Designing a minibinder against YbeY

A lone tyrosine stands on one of the strands that form this site on endoribonuclease YbeY from Gemmatimonadota. Acidic residues dot the strands around it, with a helical stretch on one side and a proline-rich loop on the other. Every structure and every effect on binding described here is computed, not measured.

Target sequence: MTDVHVDVATDGVRSPVARERVAQLARDVLRAERVRAAELSITFVAVERMAALNWTHLRHRGPTDIITFELPPAVPGAPVAGDIYIAPDVARENAARAGIGVREEIARLVVHGVLHALGHEHPEDEARTTSPMWRRQERLLDRLWNAREAVR

Starting binder sequence: MSSSAFSLSFIFLMLRRYQRRFLSYLRWLLRELSEASDNGDEESAEEIRELIEEAFEKHYEFVRLFLEAYESGDYEEVVKILIKYRRSV

The predicted pose of the binder on its target:
């Protein structure tokens, strides 16, 4: 039996990617990772809300592009859970610096957040982009997002 | 109302997600209990009953803390509690 639920919301901002497409990308990642039960949430928030979350949880000042509150299954087979918060205005700035479109950057963050909710980890330093998680993230992004955008 | 960075609508969004996760886990546990009982696996059934009890104990702890913070108007504390108790098990 498959019982996957992904809730997508906005709080005080517009998402650069339609909510339906965000939810579908997240479900596609879960399917590719062979997850049969999940309760995930994705919320797009204003920079000020992200900064408040970052301070409240991590005692870091200022906003970040994504925060993931993972909740591993309590026992084997129980639903995976996780809460993902994305600041699209920070993502827009990062996309500009990287020379890519904001929609691709949002999709990358969605894939990233789902993999984190599933317990994938990466180094925090410069080895991040050579990590197994990063390589998996980029393969999923290419197959589930970039290839589909090219056909549109 | 507080001049908090967190609105009531944001808090209720987080609360609704907490409730959905709790009910999803409980539903899953009840299905597992039914299967164990149908198979005569009383050891598994008892383990699952203990998990159900633990889930409700954690849920009641959350409710008490949430109400205390909410009634004091401390919305930052409400959010801290919602983040901490996102795992109701």
């Amino acid at each position: 039996m498959t019982d996957v639920h992904v809730d997508v919301a906005t709080d005080g901002v517009r998402s650069p990617v339609a909510r339906e497409r965000v939810a579908q990308l997240a479900r596609d990642v879960l399917r590719a990772e062979r997850v049969r039960a999940a309760e995930l949430s994705i919320t797009f928030v204003a920079v000020e809300r992200m900064a408040a979350l970052n301070w409240t949880h991590l005692r870091h000042r200022g906003p970040t592009d994504i925060i993931t509150f993972e909740l591993p299954p309590a026992v084997p087979g129980a639903p995976v859970a996780g809460d993902i918060y994305i600041a699209p205005d920070v993502a827009r700035e990062n996309a500009a610096r990287a020379g890519i479109g904001v929609r691709e950057e949002i999709a990358r963050l969605v894939v990233h957040g789902v993999l984190h909710a599933l317990g994938h980890e990466h180094p925090e330093d410069e080895a991040r982009t050579t990590s197994p998680m990063w390589r998996r993230q980029e393969r999923l992004l290419d197959r589930l997002w970039n290839a589909r955008e090219a056909v549109r | 109302m507080s001049s908090s960075a967190f609105s009531l609508s944001f808090i209720f969004l987080m609360l609704r997600r907490y409730q959905r996760r709790f009910l999803s886990y409980l539903r899953w546990l009840l299905r597992e209990l039914s299967e164990a009982s149908d198979n005569g696996d009383e050891e598994s059934a008892e383990e699952i009953r203990e998990l159900i009890e633990e889930a409700f104990e954690k849920h009641y702890e959350f409710v008490r803390l949430f109400l205390e913070a909410y009634e004091s108007g401390d919305y930052e504390e409400v959010v801290k509690i919602l983040i901490k108790y996102r795992r109701s098990v």

The binder has 89 residues and three helices. Names such as Y85, that tyrosine, belong to the target unless marked as the binder's, and substitutions are always in the binder. Each variant is compared with the reference, the best design so far.

The first variant combines F to R at position 6, R to E at 17, R to Y at 31 and R to P at 87. The phenylalanine, in the opening loop, rests on R49, A52 and L53. The arginine at 17, on the first helix, pairs with D7, hydrogen-bonds to T43 and touches S41, while those at 31 and 87 only graze D3 and L71. Our model estimates that these substitutions greatly diminish binding, and it finds no reliable pose. Like charges beside R49 and D7 are plausible causes, as is a proline in the third helix.

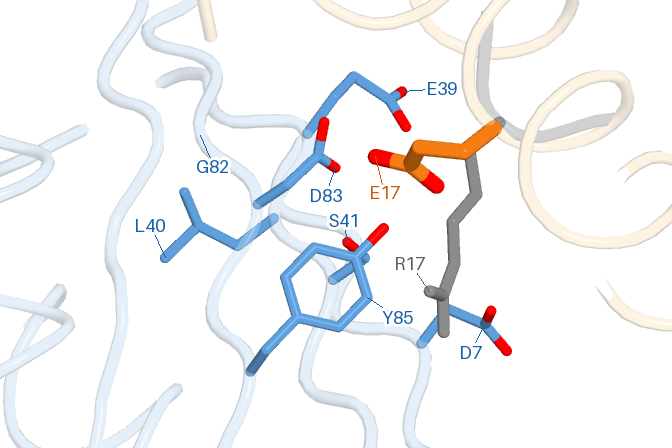
R to E at position 17, overlaid on the reference pose near target D7, S41 and D83, with the old side chain gray, the new one orange and target residues blue. Only one of the repeated predictions is pictured each time, with dashes for its possible hydrogen bonds; only those that persist from model to model count as bonds in the text.

The next variant has S to A at position 24, where the first helix leans on E39. With this substitution, the binder is expected to bind about as tightly, so the reference stays. Alanine keeps the contact, suggesting that the hydroxyl adds little.

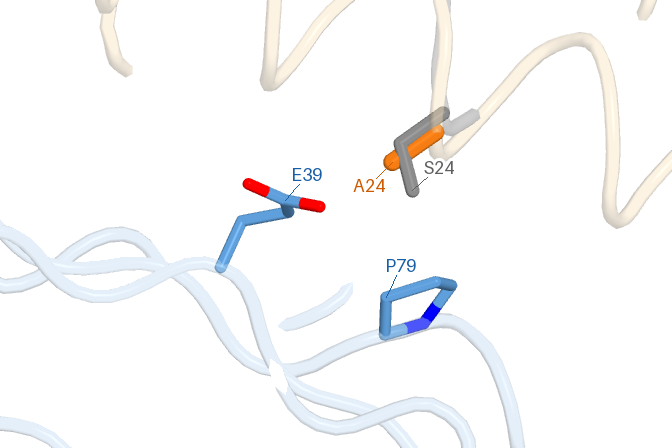
S to A at position 24, with target E39 and P79.

R to N at position 17 replaces only the arginine that reaches D7, S41 and T43. The predicted affinity exceeds that of the reference, and this variant takes its place. Asparagine hydrogen-bonds to S41, the binder's R20 takes up the salt bridge with D7, and the binder's L13 moves from A9 to T43. A shorter, neutral side chain probably lets the helix settle better against the strands.

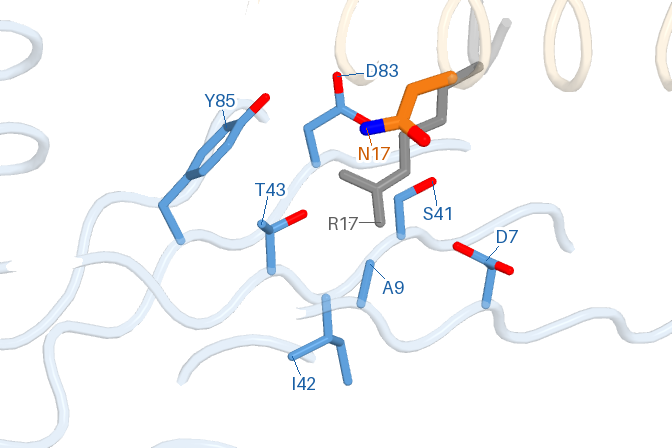
R to N at position 17, with target D7, S41 and T43.

At the binder's far end, a variant makes K to A at position 80, K to Y at 84, R to M at 86 and V to Q at 89. The lysine at 80 touches T56 close to the like charge of R59, and the arginine lies on F69 and L71. The other two have no lasting contact. Our model estimates that binding is essentially unchanged, and none is kept. Methionine meets F69 and D83, glutamine reaches A74, alanine only brushes T56, and tyrosine finds no partner. Small gains and losses may cancel.

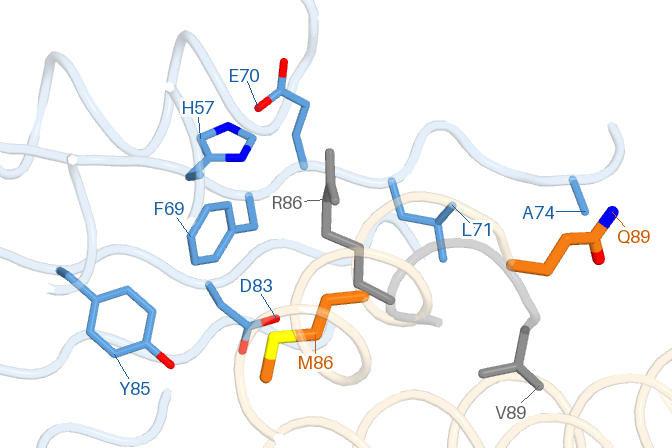
R to M at position 86 and V to Q at 89, with target F69, L71, A74 and D83.

Another variant joins F to L at position 6, R to E at 16, R to Y at 21 and E to R at 76. In the reference, position 6 covers R49, A52, L53 and T56, 16 pairs with D7, 21 pairs with D83 and touches A81, and 76 grazes T56. With these substitutions, the binder is expected to bind less tightly. Leucine retains only A52, glutamate loses D7, and the new arginine still hardly meets T56. Tyrosine gives up D83 but lies against E39, L71, P79 and A81, bonding to the P79 backbone. The losses at 6 and 16 may outweigh that added packing.

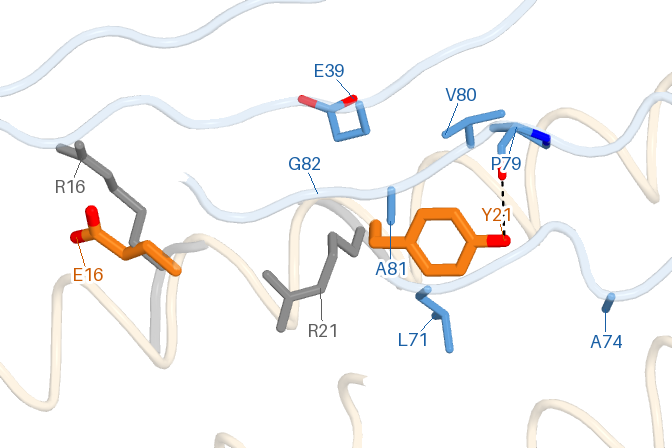
R to Y at position 21 and R to E at 16, with target E39, L71, P79 and A81.

Next come S to K at position 7, F to K at 10, N to W at 17 and W to L at 28. The serine hydrogen-bonds to R49 and the asparagine to S41. The phenylalanine sits among D11, R49, L53 and Y85, and the tryptophan lies along the loop from V75 to P79. The predicted affinity trails the reference by a wide margin, with no dependable pose. Lysines near R49 and a bulky ring at 17 could each be responsible, and the smaller side chain at 28 may contribute.

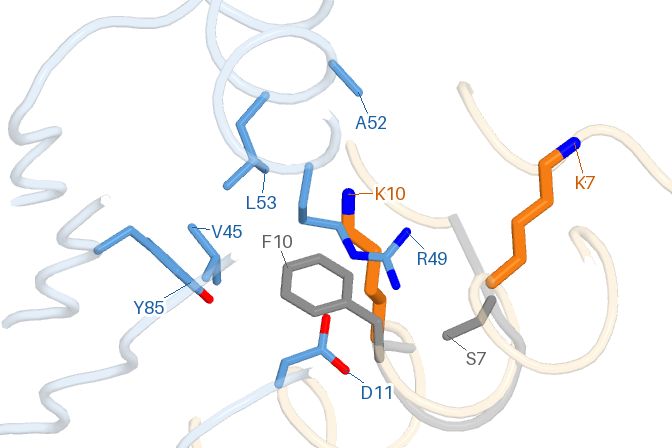
F to K at position 10 and S to K at 7, overlaid on the reference pose near target D11, R49, L53 and Y85.

A further variant has F to Y at position 6, R to M at 86, R to T at 87 and V to R at 89. The phenylalanine lies on the target helix from R49 to T56, both arginines touch L71, the one at 86 also meets F69, and the valine is free. Our model estimates that the set boosts binding, and it becomes the reference. Tyrosine keeps the ring packing and adds hydrogen bonds to T56 and the backbone of A52 and L53. Methionine and threonine rest on F69, and the new arginine lies on L71 and A74, bonding to the P72 backbone. The binder's R21 and E76 also gain hydrogen bonds, to the F69 backbone and T56. The tyrosine hydroxyl is an appealing explanation, but no substitution is isolated, and the methionine also appeared in a neutral set.

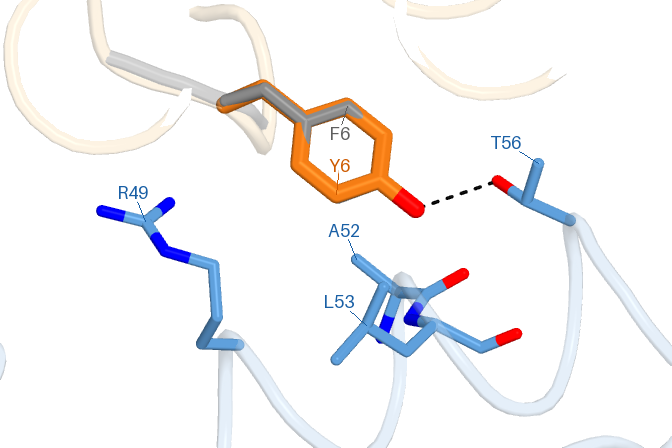
F to Y at position 6, with target R49, A52, L53 and T56.

The following variant makes A to L at position 5, Y to F at 6, R to F at 21 and M to K at 86. The alanine backbone bonds to R49, the tyrosine to A52, L53 and T56, and the arginine to F69 and D83, while the methionine touches F69 and D83. With these substitutions, the binder is expected to bind less tightly. Leucine adds contact with A52, the ring at 21 spreads over E39 and A81 to D83, and lysine takes over pairing with D83. Position 6 loses its hydrogen bonds, and the binder's R20 and E76 let go of D7 and T56. That fits a useful role for the hydroxyl without proving one.

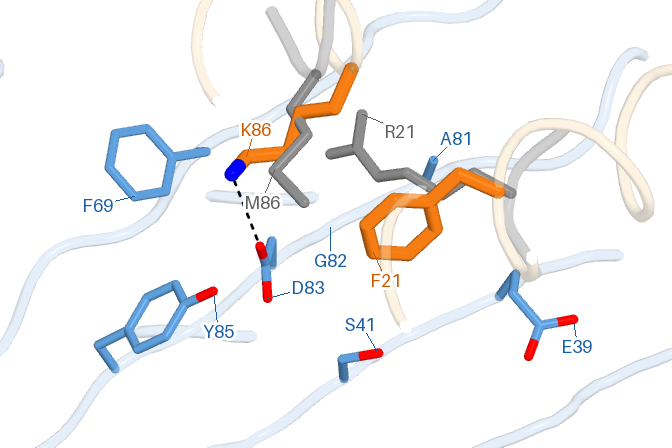
R to F at position 21 and M to K at 86, with target E39, F69, A81 and D83.

Another set is F to N at position 10, M to F at 14, R to F at 27 and E to S at 76. Position 10 nestles against L53 and Y85, 14 skims F69 and Y85, 27 skims H5, and 76 bonds to T56 and pairs with R59. The predicted affinity falls far below the reference, and no pose is convincing. A small polar residue at 10 would leave a largely hydrophobic patch uncovered, though losing the R59 pairing could also matter.

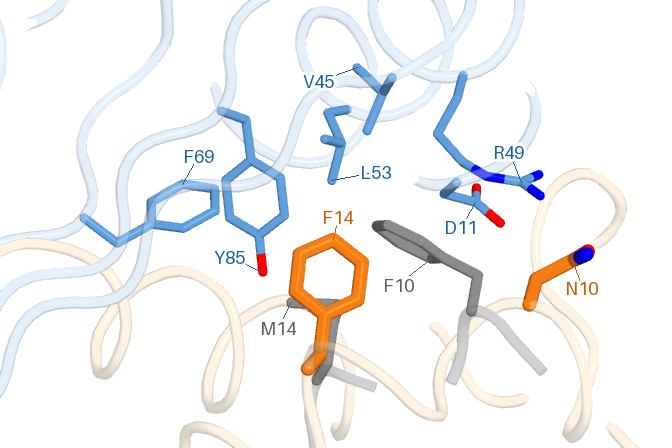
F to N at position 10 and M to F at 14, overlaid on the reference pose near target L53, F69 and Y85.

Y to M at position 6 comes with K to E at 80, M to K at 86 and R to M at 89. These replace the ring bonded to the target helix, the lysine near R59, the methionine on F69 and the arginine bonded to P72. Our model estimates that binding is sharply diminished. Methionine at 6 holds only A52 and L53, lysine trades F69 and D83 for L71, and position 89 disengages. Glutamate does pair with R59, but that apparently cannot offset the losses at both ends of the chain.

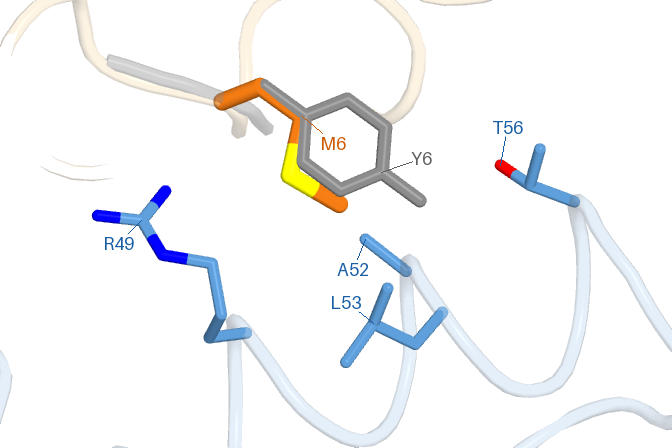
Y to M at position 6, with target R49, A52, L53 and T56.

W to F at position 28 alters the ring that covers V75, G77, A78 and P79 and hydrogen-bonds to the G77 backbone. With it, the binder is expected to bind about as tightly, and tryptophan stays. Phenylalanine covers the same residues without the bond, so packing seems to be what this loop needs.

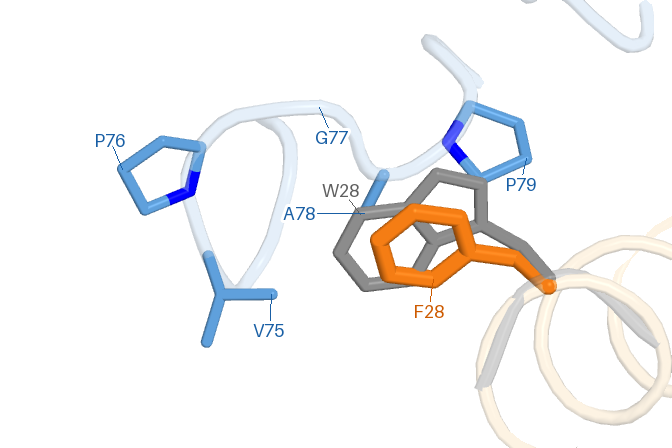
W to F at position 28, with the target loop from V75 to P79.

A to M at position 5 changes a residue that meets R49 through its backbone. The predicted affinity roughly equals that of the reference, which is retained. The backbone bond survives and methionine reaches A52 and W55, perhaps too near the exposed edge to help.

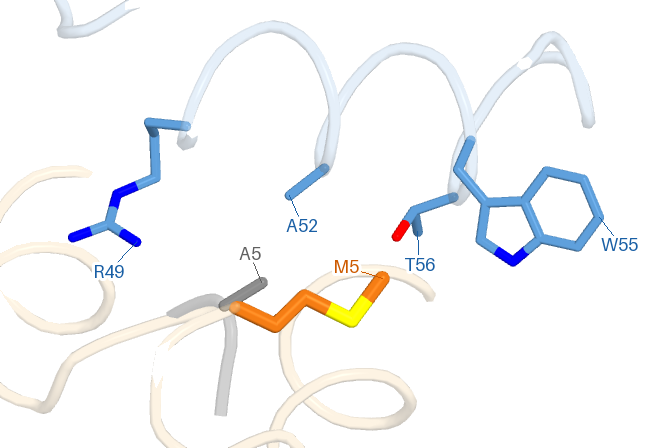
A to M at position 5, with target R49, A52 and W55.

The next variant carries F to W at position 10, N to D at 17, R to E at 20 and E to D at 76. The old residues contact the Y85 patch, S41, the acidic pair D7 and E39, and T56 and R59, respectively. Our model estimates that binding drops steeply, and it cannot place the binder with confidence. New negative charges facing acidic strands probably repel, and tryptophan may be too large for its patch.

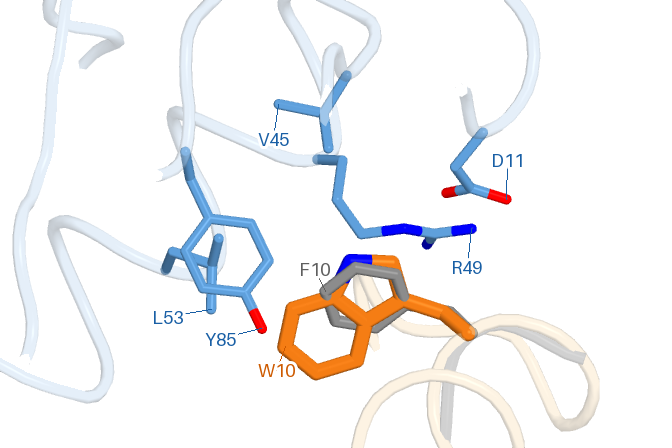
F to W at position 10, overlaid on the reference pose near target D11, R49, L53 and Y85.

L to Y at position 51 changes the second helix where it touches V75. With this substitution, the binder is expected to bind about as tightly, and leucine stays. Tyrosine also reaches only V75, so its bulk seems to add little, and the binder's R89 loses its bond to P72.

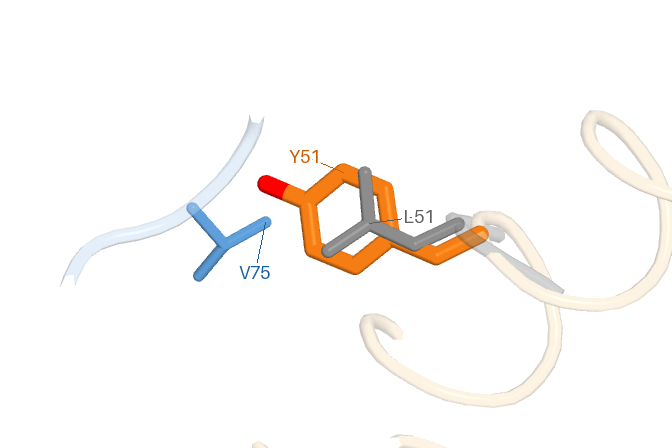
L to Y at position 51, with target V75.

R to K at position 21 replaces the arginine that pairs with D83, touches A81 and bonds to the F69 backbone. The predicted affinity is level with the reference, which stands. Lysine keeps the salt bridge and bonds to S41 instead of F69, apparently an even trade.

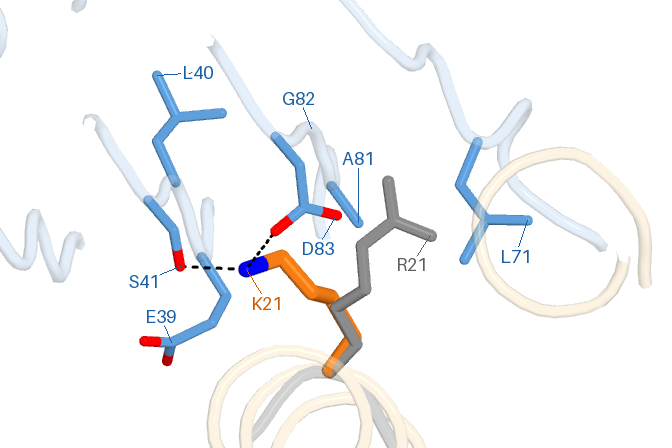
R to K at position 21, with target E39, S41, A81 and D83.

R to T at position 21 removes that same arginine, and its charge, from beside D83. Our model estimates that binding hardly changes, and arginine is kept. Threonine touches only A81, while the binder's N17 now bonds to D83 and its R20 to S41. Neighbors seem able to compensate, so the missing salt bridge alone is unlikely to explain the earlier results with rings here.

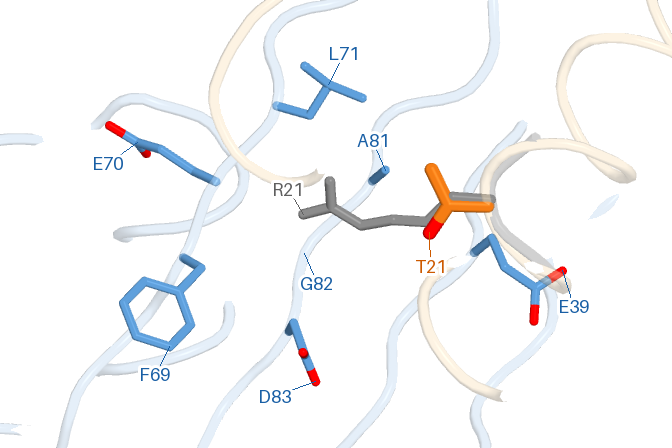
R to T at position 21, with target F69, A81 and D83.

R to H at position 31 replaces an arginine that now pairs with D3. With it, the binder is expected to bind about as tightly, and the reference stands. Histidine makes no lasting contact, suggesting that this outlying salt bridge is worth little.

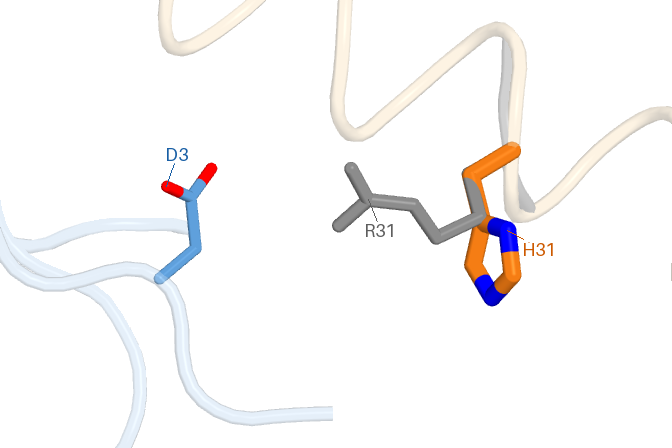
R to H at position 31, with target D3.

The best design overall carries F to Y at position 6, R to N at 17, R to M at 86, R to T at 87 and V to R at 89. It is predicted to bind far better than the start, with a confidently modelled interface.

Final binder sequence: MSSSAYSLSFIFLMLRNYQRRFLSYLRWLLRELSEASDNGDEESAEEIRELIEEAFEKHYEFVRLFLEAYESGDYEEVVKILIKYMTSR

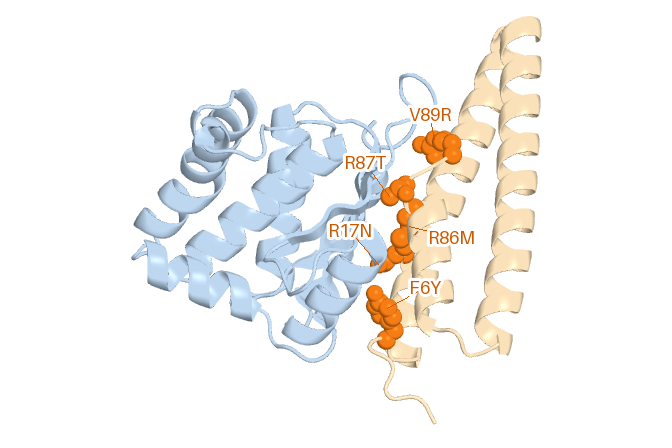
The final complex, with the target pale blue, the binder pale orange and side chains that differ from the start as orange spheres.

For this target, the predictions favor tyrosine at binder position 6, packing and hydrogen-bonding on the helix from R49 to T56, and phenylalanine at 10 against L53 and Y85. Both lessons come from combined substitutions. The clearest single result favors asparagine over arginine at 17, facing S41, with arginine at 20 serving D7 and E39. Either tryptophan or phenylalanine at 28 covers the proline-rich loop. At the far end, the favored set puts neutral residues at 86 and 87 on F69 and arginine at 89 beside P72. Positions 5, 21, 24, 31 and 51 tolerate the single substitutions tried, with no predicted gain. The predictions argue against acidic side chains facing the acidic strands, new positive charges beside R49, and giving up the ring at 6 or the phenylalanine at 10.